Editing a nanobody against the DnaJ J domain

A histidine on a loop stood out in a site otherwise built from helices. It belonged to the target, the J domain of the chaperone protein DnaJ from Gluconacetobacter diazotrophicus. All structures here, and whether each edit helped or hurt binding, were computed predictions that no measurement confirmed.

Target sequence: DYYAVLEVTRDANGDELKKAYRRLAMQYHPDRNPGDASAEARFKEINEAYDILKDEQKRAAYDRFG

Starting nanobody: DVQLVESGGGLVQPGGSLRLSCAASGFIFDVYNMGWFRQAPGKEREFIGAIDPDEGRTYYEVSEKGRFTISRDNSKNTLYLQMNSLRPEDTAVYYCAAGLDDPRGGRWDYWGQGTLVTVSS

The two are predicted to dock like this:
């Protein structure tokens, strides 16, 4: 669930999504977690979630089909 | 693969203008602070300024005296530096950078390889 990945509720607006992404990205960035496979995996997950949820059309499709 | 590629450098006469571009790929450009730095021969790299991802709020090193303007186009994943009233002391390699931290003293995560600007008559 992309909302759970970003630690936001399903009614999060664009600003809330961006703030959540930036917080998590700072925490799990590869440059700040060298050699940490768990952080790398988490960073990829938050990027995927944000790429979908930041785009209103992709978000609407995700909300419908999942 | 993250890439920041600067372009637009070259030889320019004193008093002239140049517009530098930084093309970005491989990361989510519209959530990063973007910044410009320069390094003159024999000197340490110095911060020129930065621009935040949404509201276009800019931060400039105080000594720039308004000659430089930073802008970004999130739809093109591109950062710009407009330099006016150029002087020989502006001769340097100019670098773009991207970071999530506060632009003034925070960490910069990605760096370009630089573009040379030479100001000489």
């Amino acid at each position: 669930d992309y909302y759970a990945v970003l630690e936001v509720t399903r009614d999060a607006n664009g600003d809330e999504l961006k703030k959540a992404y930036r917080r998590l990205a700072m925490q799990y960035h590869p440059d700040r977690n060298p050699g940490d496979a768990s952080a790398e995996a988490r960073f990829k997950e938050i990027n995927e979630a944000y790429d979908i949820l930041k785009d209103e059309q992709k978000r609407a499709a995700y909300d419908r089909f999942g | 693969d993250v890439q920041l590629v600067e372009s637009g450098g070259g030889l320019v006469q004193p008093g002239g203008s140049l517009r530098l571009s930084c093309a970005a790929s491989g990361f989510i450009f519209d959530v990063y602070n973007m910044g410009w730095f320069r390094q003159a021969p024999g000197k340490e790299r110095e911060f020129i300024g930065a621009i935040d991802p949404d509201e276009g709020r800019t931060y400039y090193e105080v000594s720039e005296k308004g000659r430089f303007t930073i802008s970004r186009d999130n739809s093109k994943n591109t950062l710009y530096l407009q330099m006016n009233s150029l002087r020989p002391e502006d001769t340097a390699v100019y670098y773009c950078a991207a970071g999530l931290d506060d632009p003034r003293g925070g960490r910069w995560d990605y760096w370009g390889q630089g573009t040379l600007v030479t100001v000489s008559s």

Residues were numbered sequentially along each chain, with no antibody numbering scheme. The binder's CDR1 lay against target K18, Y21, R22, Y50 and K54, and its CDR2 reached K18. CDR3 ran across target R22, A25 and M26 to the histidine, H29, and its neighbours D31 and R32. Each candidate was made from and compared with the parent sequence, meaning the best design at that point.

The first candidate was D101I, in CDR3, where the binder's aspartate formed a salt bridge with target R32. The edit was predicted to be damaging. No reliable bound structure emerged, so there were no new contacts to inspect, but losing the negative charge opposite an arginine was a plausible cause.

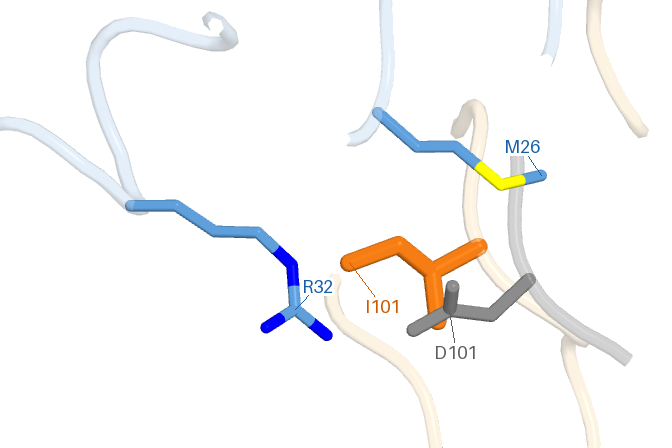
D101I beside target M26 and R32, with the old side chain in gray, the new one in orange and target residues in blue. In every panel, a dashed line is a polar contact in that particular model; a bond that most other predictions lack is treated as absent in the text.

D101E lengthened the same R32 partner by a methylene group. This was predicted to be tolerated, with no real change, and the parent sequence stayed. Glutamate kept the salt bridge and also rested against target M26, suggesting that charge mattered more than exact reach.

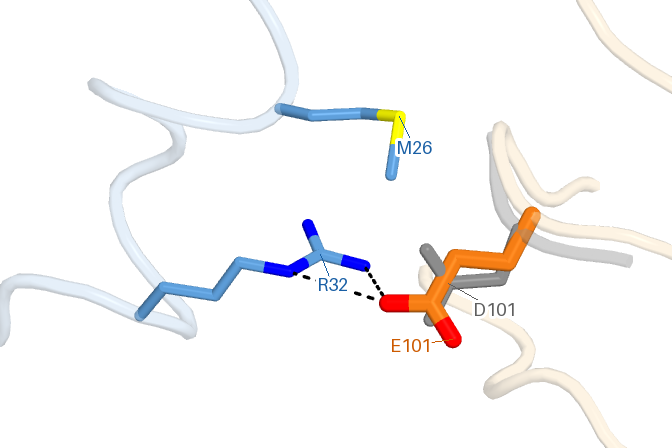
D101E with target M26 and R32.

Next, D101L put leucine in place of that salt-bridging aspartate. It was predicted to be damaging, and the binder could not be placed with confidence. Like isoleucine, leucine offered no charge to pair with target R32, which probably explained their shared result.

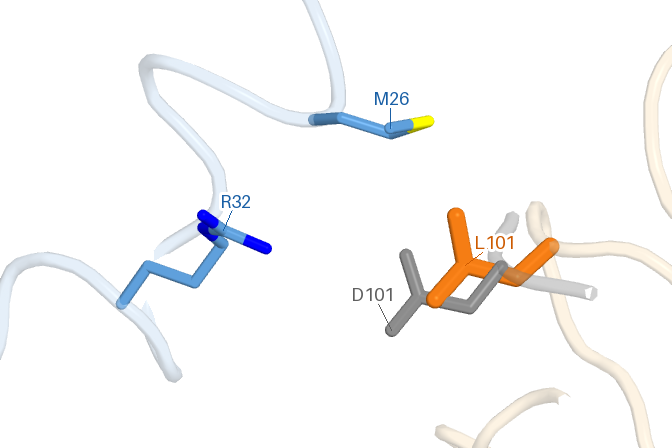
D101L near target M26 and R32.

In CDR2, D54E changed an aspartate that paired with target K18. The swap was predicted to be tolerated but neutral, and was not kept. Glutamate retained the salt bridge and lay along the lysine, but also approached the negatively charged target D15, so extra contact and repulsion may have cancelled.

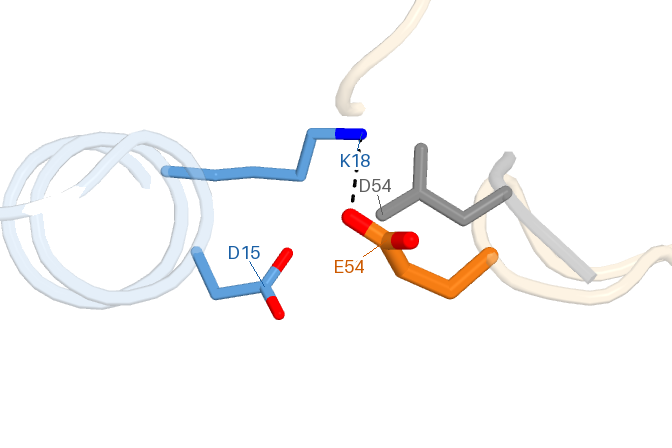
D54E with target D15 and K18.

R107F replaced a CDR3 arginine that hydrogen-bonded to the backbone of target D31 and leaned on target R32 despite their like charges. It was predicted to be tolerated, leaving the parent sequence in place. The phenyl ring sat against D31. Relief from charge repulsion perhaps made up for the lost hydrogen bond.

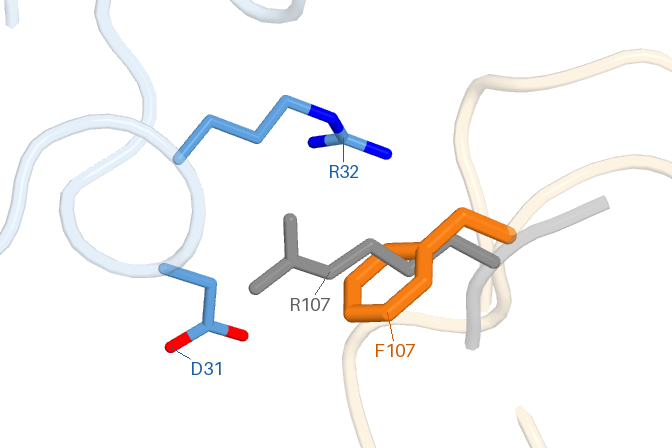
R107F beside target D31 and R32.

D109L removed a CDR3 aspartate that touched target H29 and formed a salt bridge with R32, while lying near the target's acidic D31. This too was predicted to be tolerated without gain. Leucine kept the H29 contact. Elsewhere, binder I28 reached target K54 and binder D101 reached target M26, while binder R107 came off R32. A salt bridge bought at the price of nearby repulsion may have been worth little overall.

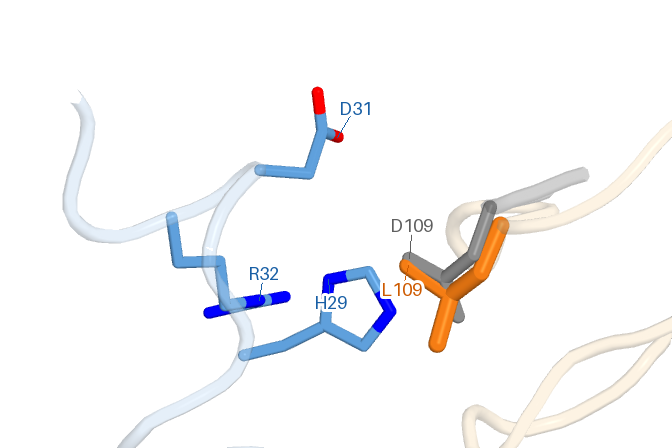
D109L among target H29, D31 and R32.

Y110F took the hydroxyl off a CDR3 tyrosine that both hydrogen-bonded to target H29 and rested against it. The edit was predicted to be damaging, and it gave no trustworthy complex. Since phenylalanine preserved the ring, the hydrogen bond to the histidine was the likeliest missing piece.

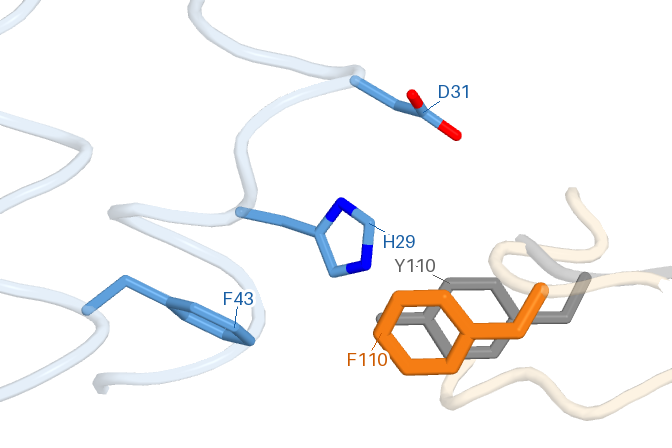
Y110F with target H29, D31 and F43.

In CDR1, V31L enlarged a valine that nestled among target K18, Y21 and Y50, with its backbone hydrogen-bonded to target R22. Leucine was predicted to be damaging. The bound arrangement was too uncertain to interpret, though a longer side chain could well have crowded a spot where the binder's backbone came so close to the target.

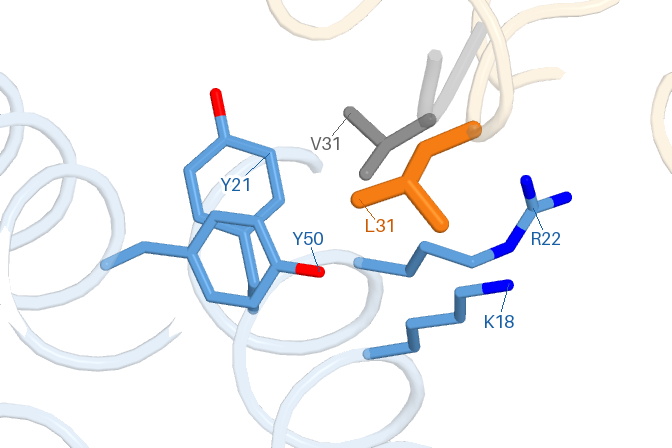
V31L among target K18, Y21, R22 and Y50.

R107T returned to the arginine that contacted the target's D31 backbone and R32. Threonine was predicted to be tolerated, about level with the parent sequence, and was not adopted. It made a hydrogen bond to R32. With such different side chains faring alike, this position seemed undemanding.

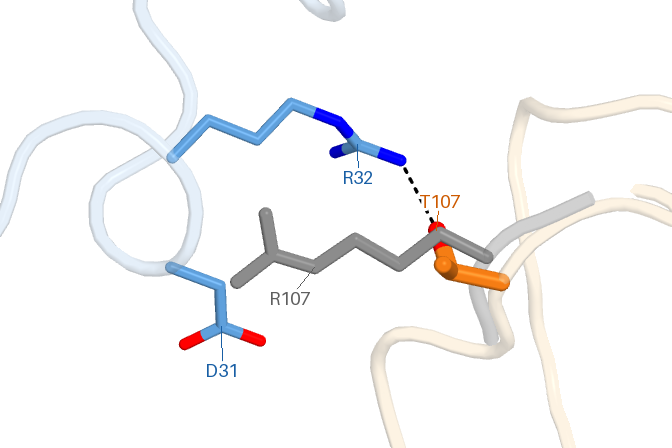
R107T next to target D31 and R32.

P53Y changed a CDR2 proline that only grazed target R22. It was predicted to be advantageous, and this candidate became the parent sequence. Tyrosine lay against both K18 and R22 of the target. The long stems of lysine and arginine make good surfaces for an aromatic ring, so the gain probably came from covering an area that proline had left open.

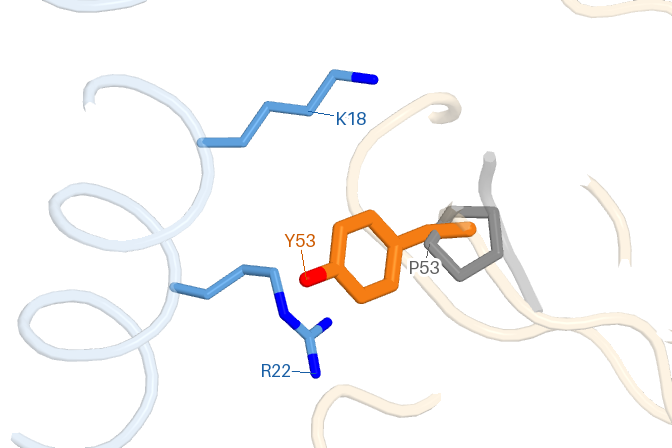
P53Y with target K18 and R22.

D101E was then tried with Y53 in place, again altering the aspartate paired with target R32. Once more it was predicted to be tolerated with no benefit, and it was left behind. The salt bridge survived, which probably mattered most, while binder Y32 lost a hydrogen bond to target H29 at no evident cost.

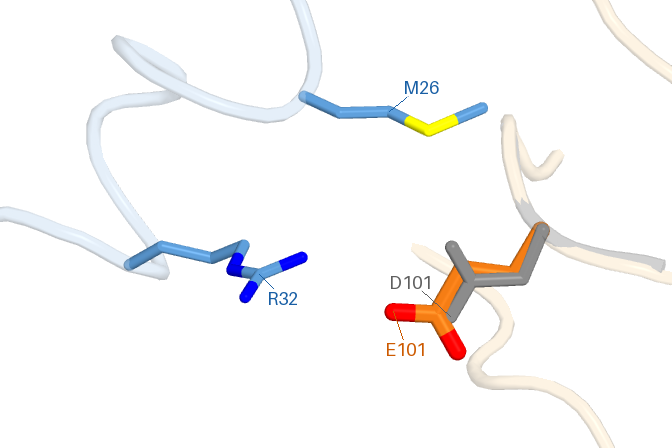
D101E shown against target M26 and R32.

I28Q put an amide in place of a CDR1 isoleucine that, in this parent sequence, touched target Y21, N47 and Y50. The edit was predicted to be advantageous and was carried forward with P53Y. Glutamine stayed against both tyrosines and added a hydrogen bond to target K54. Binder D30 also gained one to target Y50, while binder Y32 lost its bond to H29. A side chain with a hydrocarbon stem and a polar tip apparently suited this mixed aromatic and charged patch.

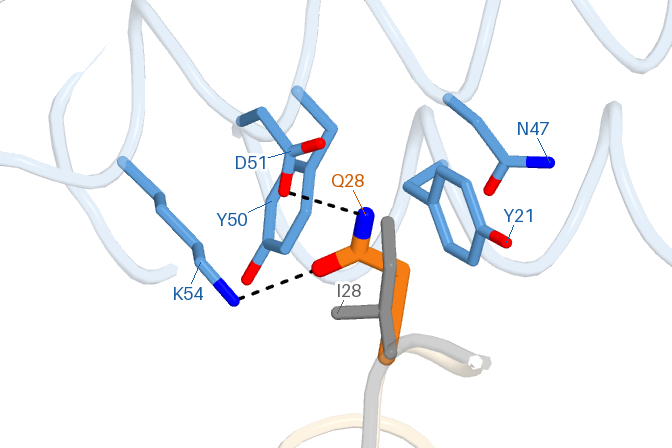
I28Q with target Y21, N47, Y50, D51 and K54.

R107F came up again, now with the binder's arginine lying against the like-charged target R32 but lacking the backbone hydrogen bond. It was predicted to be tolerated, and the parent sequence did not change. The ring again settled on target D31, seemingly trading one modest contact for another.

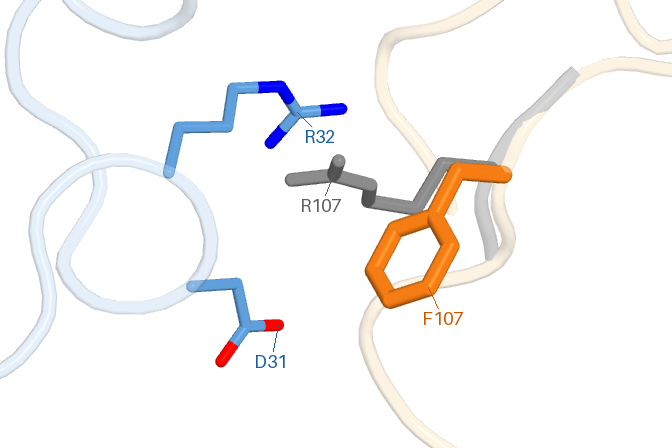
R107F shown with target D31 and R32.

Y110N swapped the tyrosine that touched and hydrogen-bonded to target H29 for a short amide. This was predicted to be severely damaging. Asparagine hardly reached the histidine, and a new contact between binder L100 and target R22 did not compensate. Read alongside Y110F, the result suggested that the position needed both a hydrogen-bonding group and a ring long enough to deliver it.

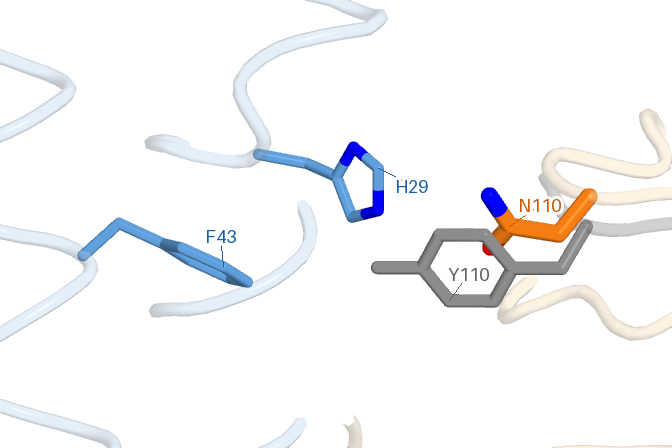
Y110N near target H29 and F43.

Y53P restored the original proline where tyrosine lay across target K18 and R22. The reversal was predicted to be strongly damaging. Proline again only brushed R22, and binder V31 lost its packing against that residue. Binder D54 regained a salt bridge with K18, but this evidently could not replace the ring's contacts, and Y53 stayed.

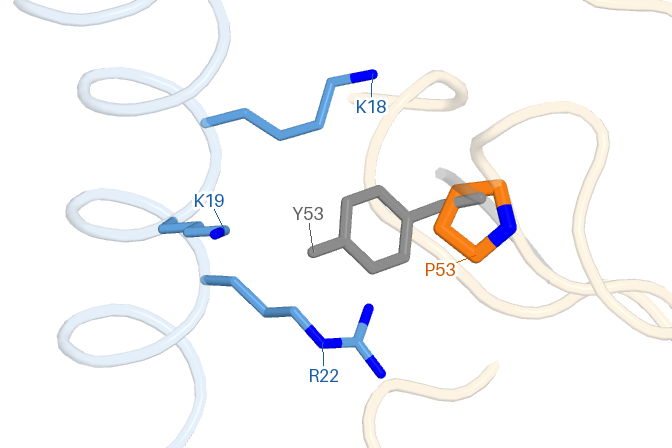
Y53P beside target K18, K19 and R22.

V31A trimmed the valine that now contacted target K18, Y21, R22 and Y50 and bonded to R22 through its backbone. Alanine was predicted to be advantageous and joined the parent sequence. It kept only the Y21 contact and the backbone hydrogen bond, but neighbouring binder D30 gained a backbone hydrogen bond and a salt bridge to target K18. The smaller residue probably let CDR1 settle more favourably, which also fitted the poor result with leucine.

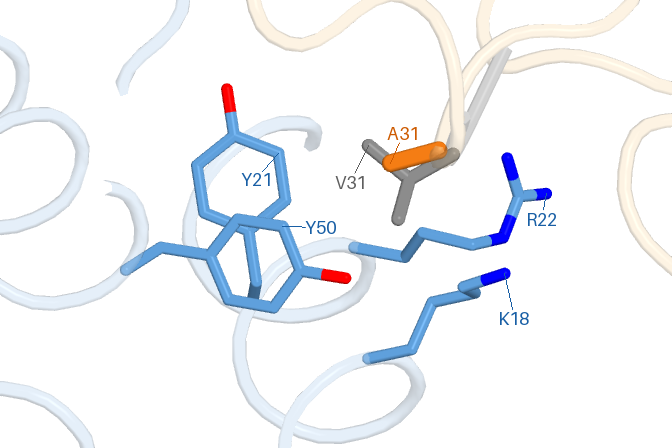
V31A among target K18, Y21, R22 and Y50.

Q28S shortened a glutamine that by now rested on target Y21, Y50 and D51 and hydrogen-bonded to K54 and the N47 backbone. It was predicted to be damaging. Serine still touched both tyrosines and found a hydrogen bond to D51, but the bonds to N47 and K54 were gone. Polarity without glutamine's reach seemed insufficient.

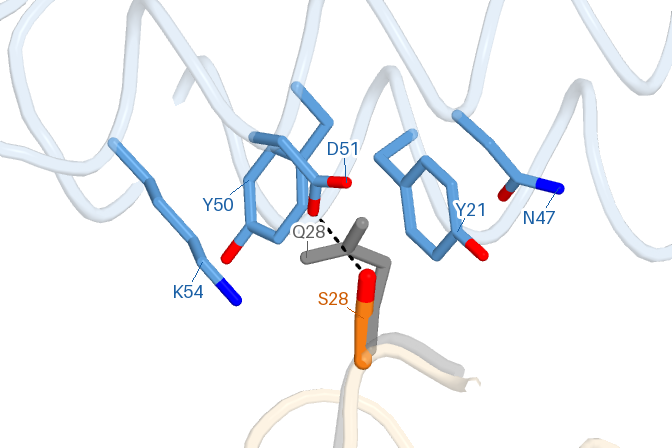
Q28S with target Y21, N47, Y50, D51 and K54.

L100D placed an acid where a CDR3 leucine covered target A25 and M26 and hydrogen-bonded to R22 through its backbone. This edit was predicted to be highly damaging. The binder shifted on the target, leaving aspartate in only faint contact with R22. Binder A31 gained contacts with target K18 and Y50, and binder Y32 with target Y21. However, binder Y53 left R22, binder D101 lost its salt bridge with target R32, and binder R107 moved away from that arginine too. A carboxylate is costly to bury against nonpolar side chains, which likely dislodged CDR3.

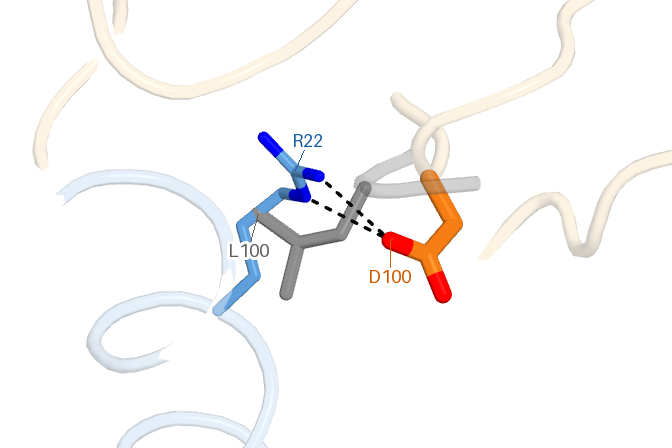
L100D near target R22, with the old binder laid onto the new pose.

The best design overall was I28Q+V31A+P53Y. Together these edits were predicted to be strongly advantageous over the starting nanobody, and the interface was modelled with confidence.

Final sequence: DVQLVESGGGLVQPGGSLRLSCAASGFQFDAYNMGWFRQAPGKEREFIGAIDYDEGRTYYEVSEKGRFTISRDNSKNTLYLQMNSLRPEDTAVYYCAAGLDDPRGGRWDYWGQGTLVTVSS

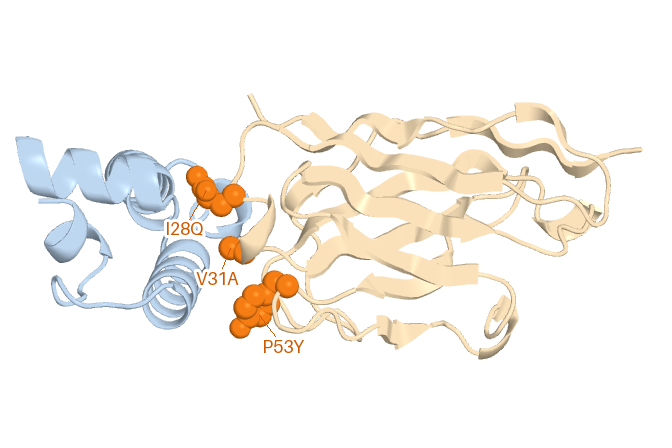
The whole final complex, with the target in pale blue, the binder in pale orange and the side chains of I28Q+V31A+P53Y as orange spheres.

On the target's helical surface, the predictions favoured tyrosine at binder position 53 to cover K18 and R22, and a long polar glutamine at binder 28 to lie on Y21 and Y50 while reaching K54. They preferred a small alanine at binder 31, next to a D30 that paired with target K18 and K54. In CDR3 they favoured nonpolar leucine at 100 over target A25 and M26, either acid at 101 opposite target R32, and tyrosine, hydroxyl included, at 110 against target H29. Binder positions 54, 107 and 109 accepted the replacements tried without improving. The choices to avoid, by the same predictions, were a short side chain at 28, extra bulk at 31, proline at 53, an acid at 100, an aliphatic residue at 101, and loss of the hydroxyl or ring at 110.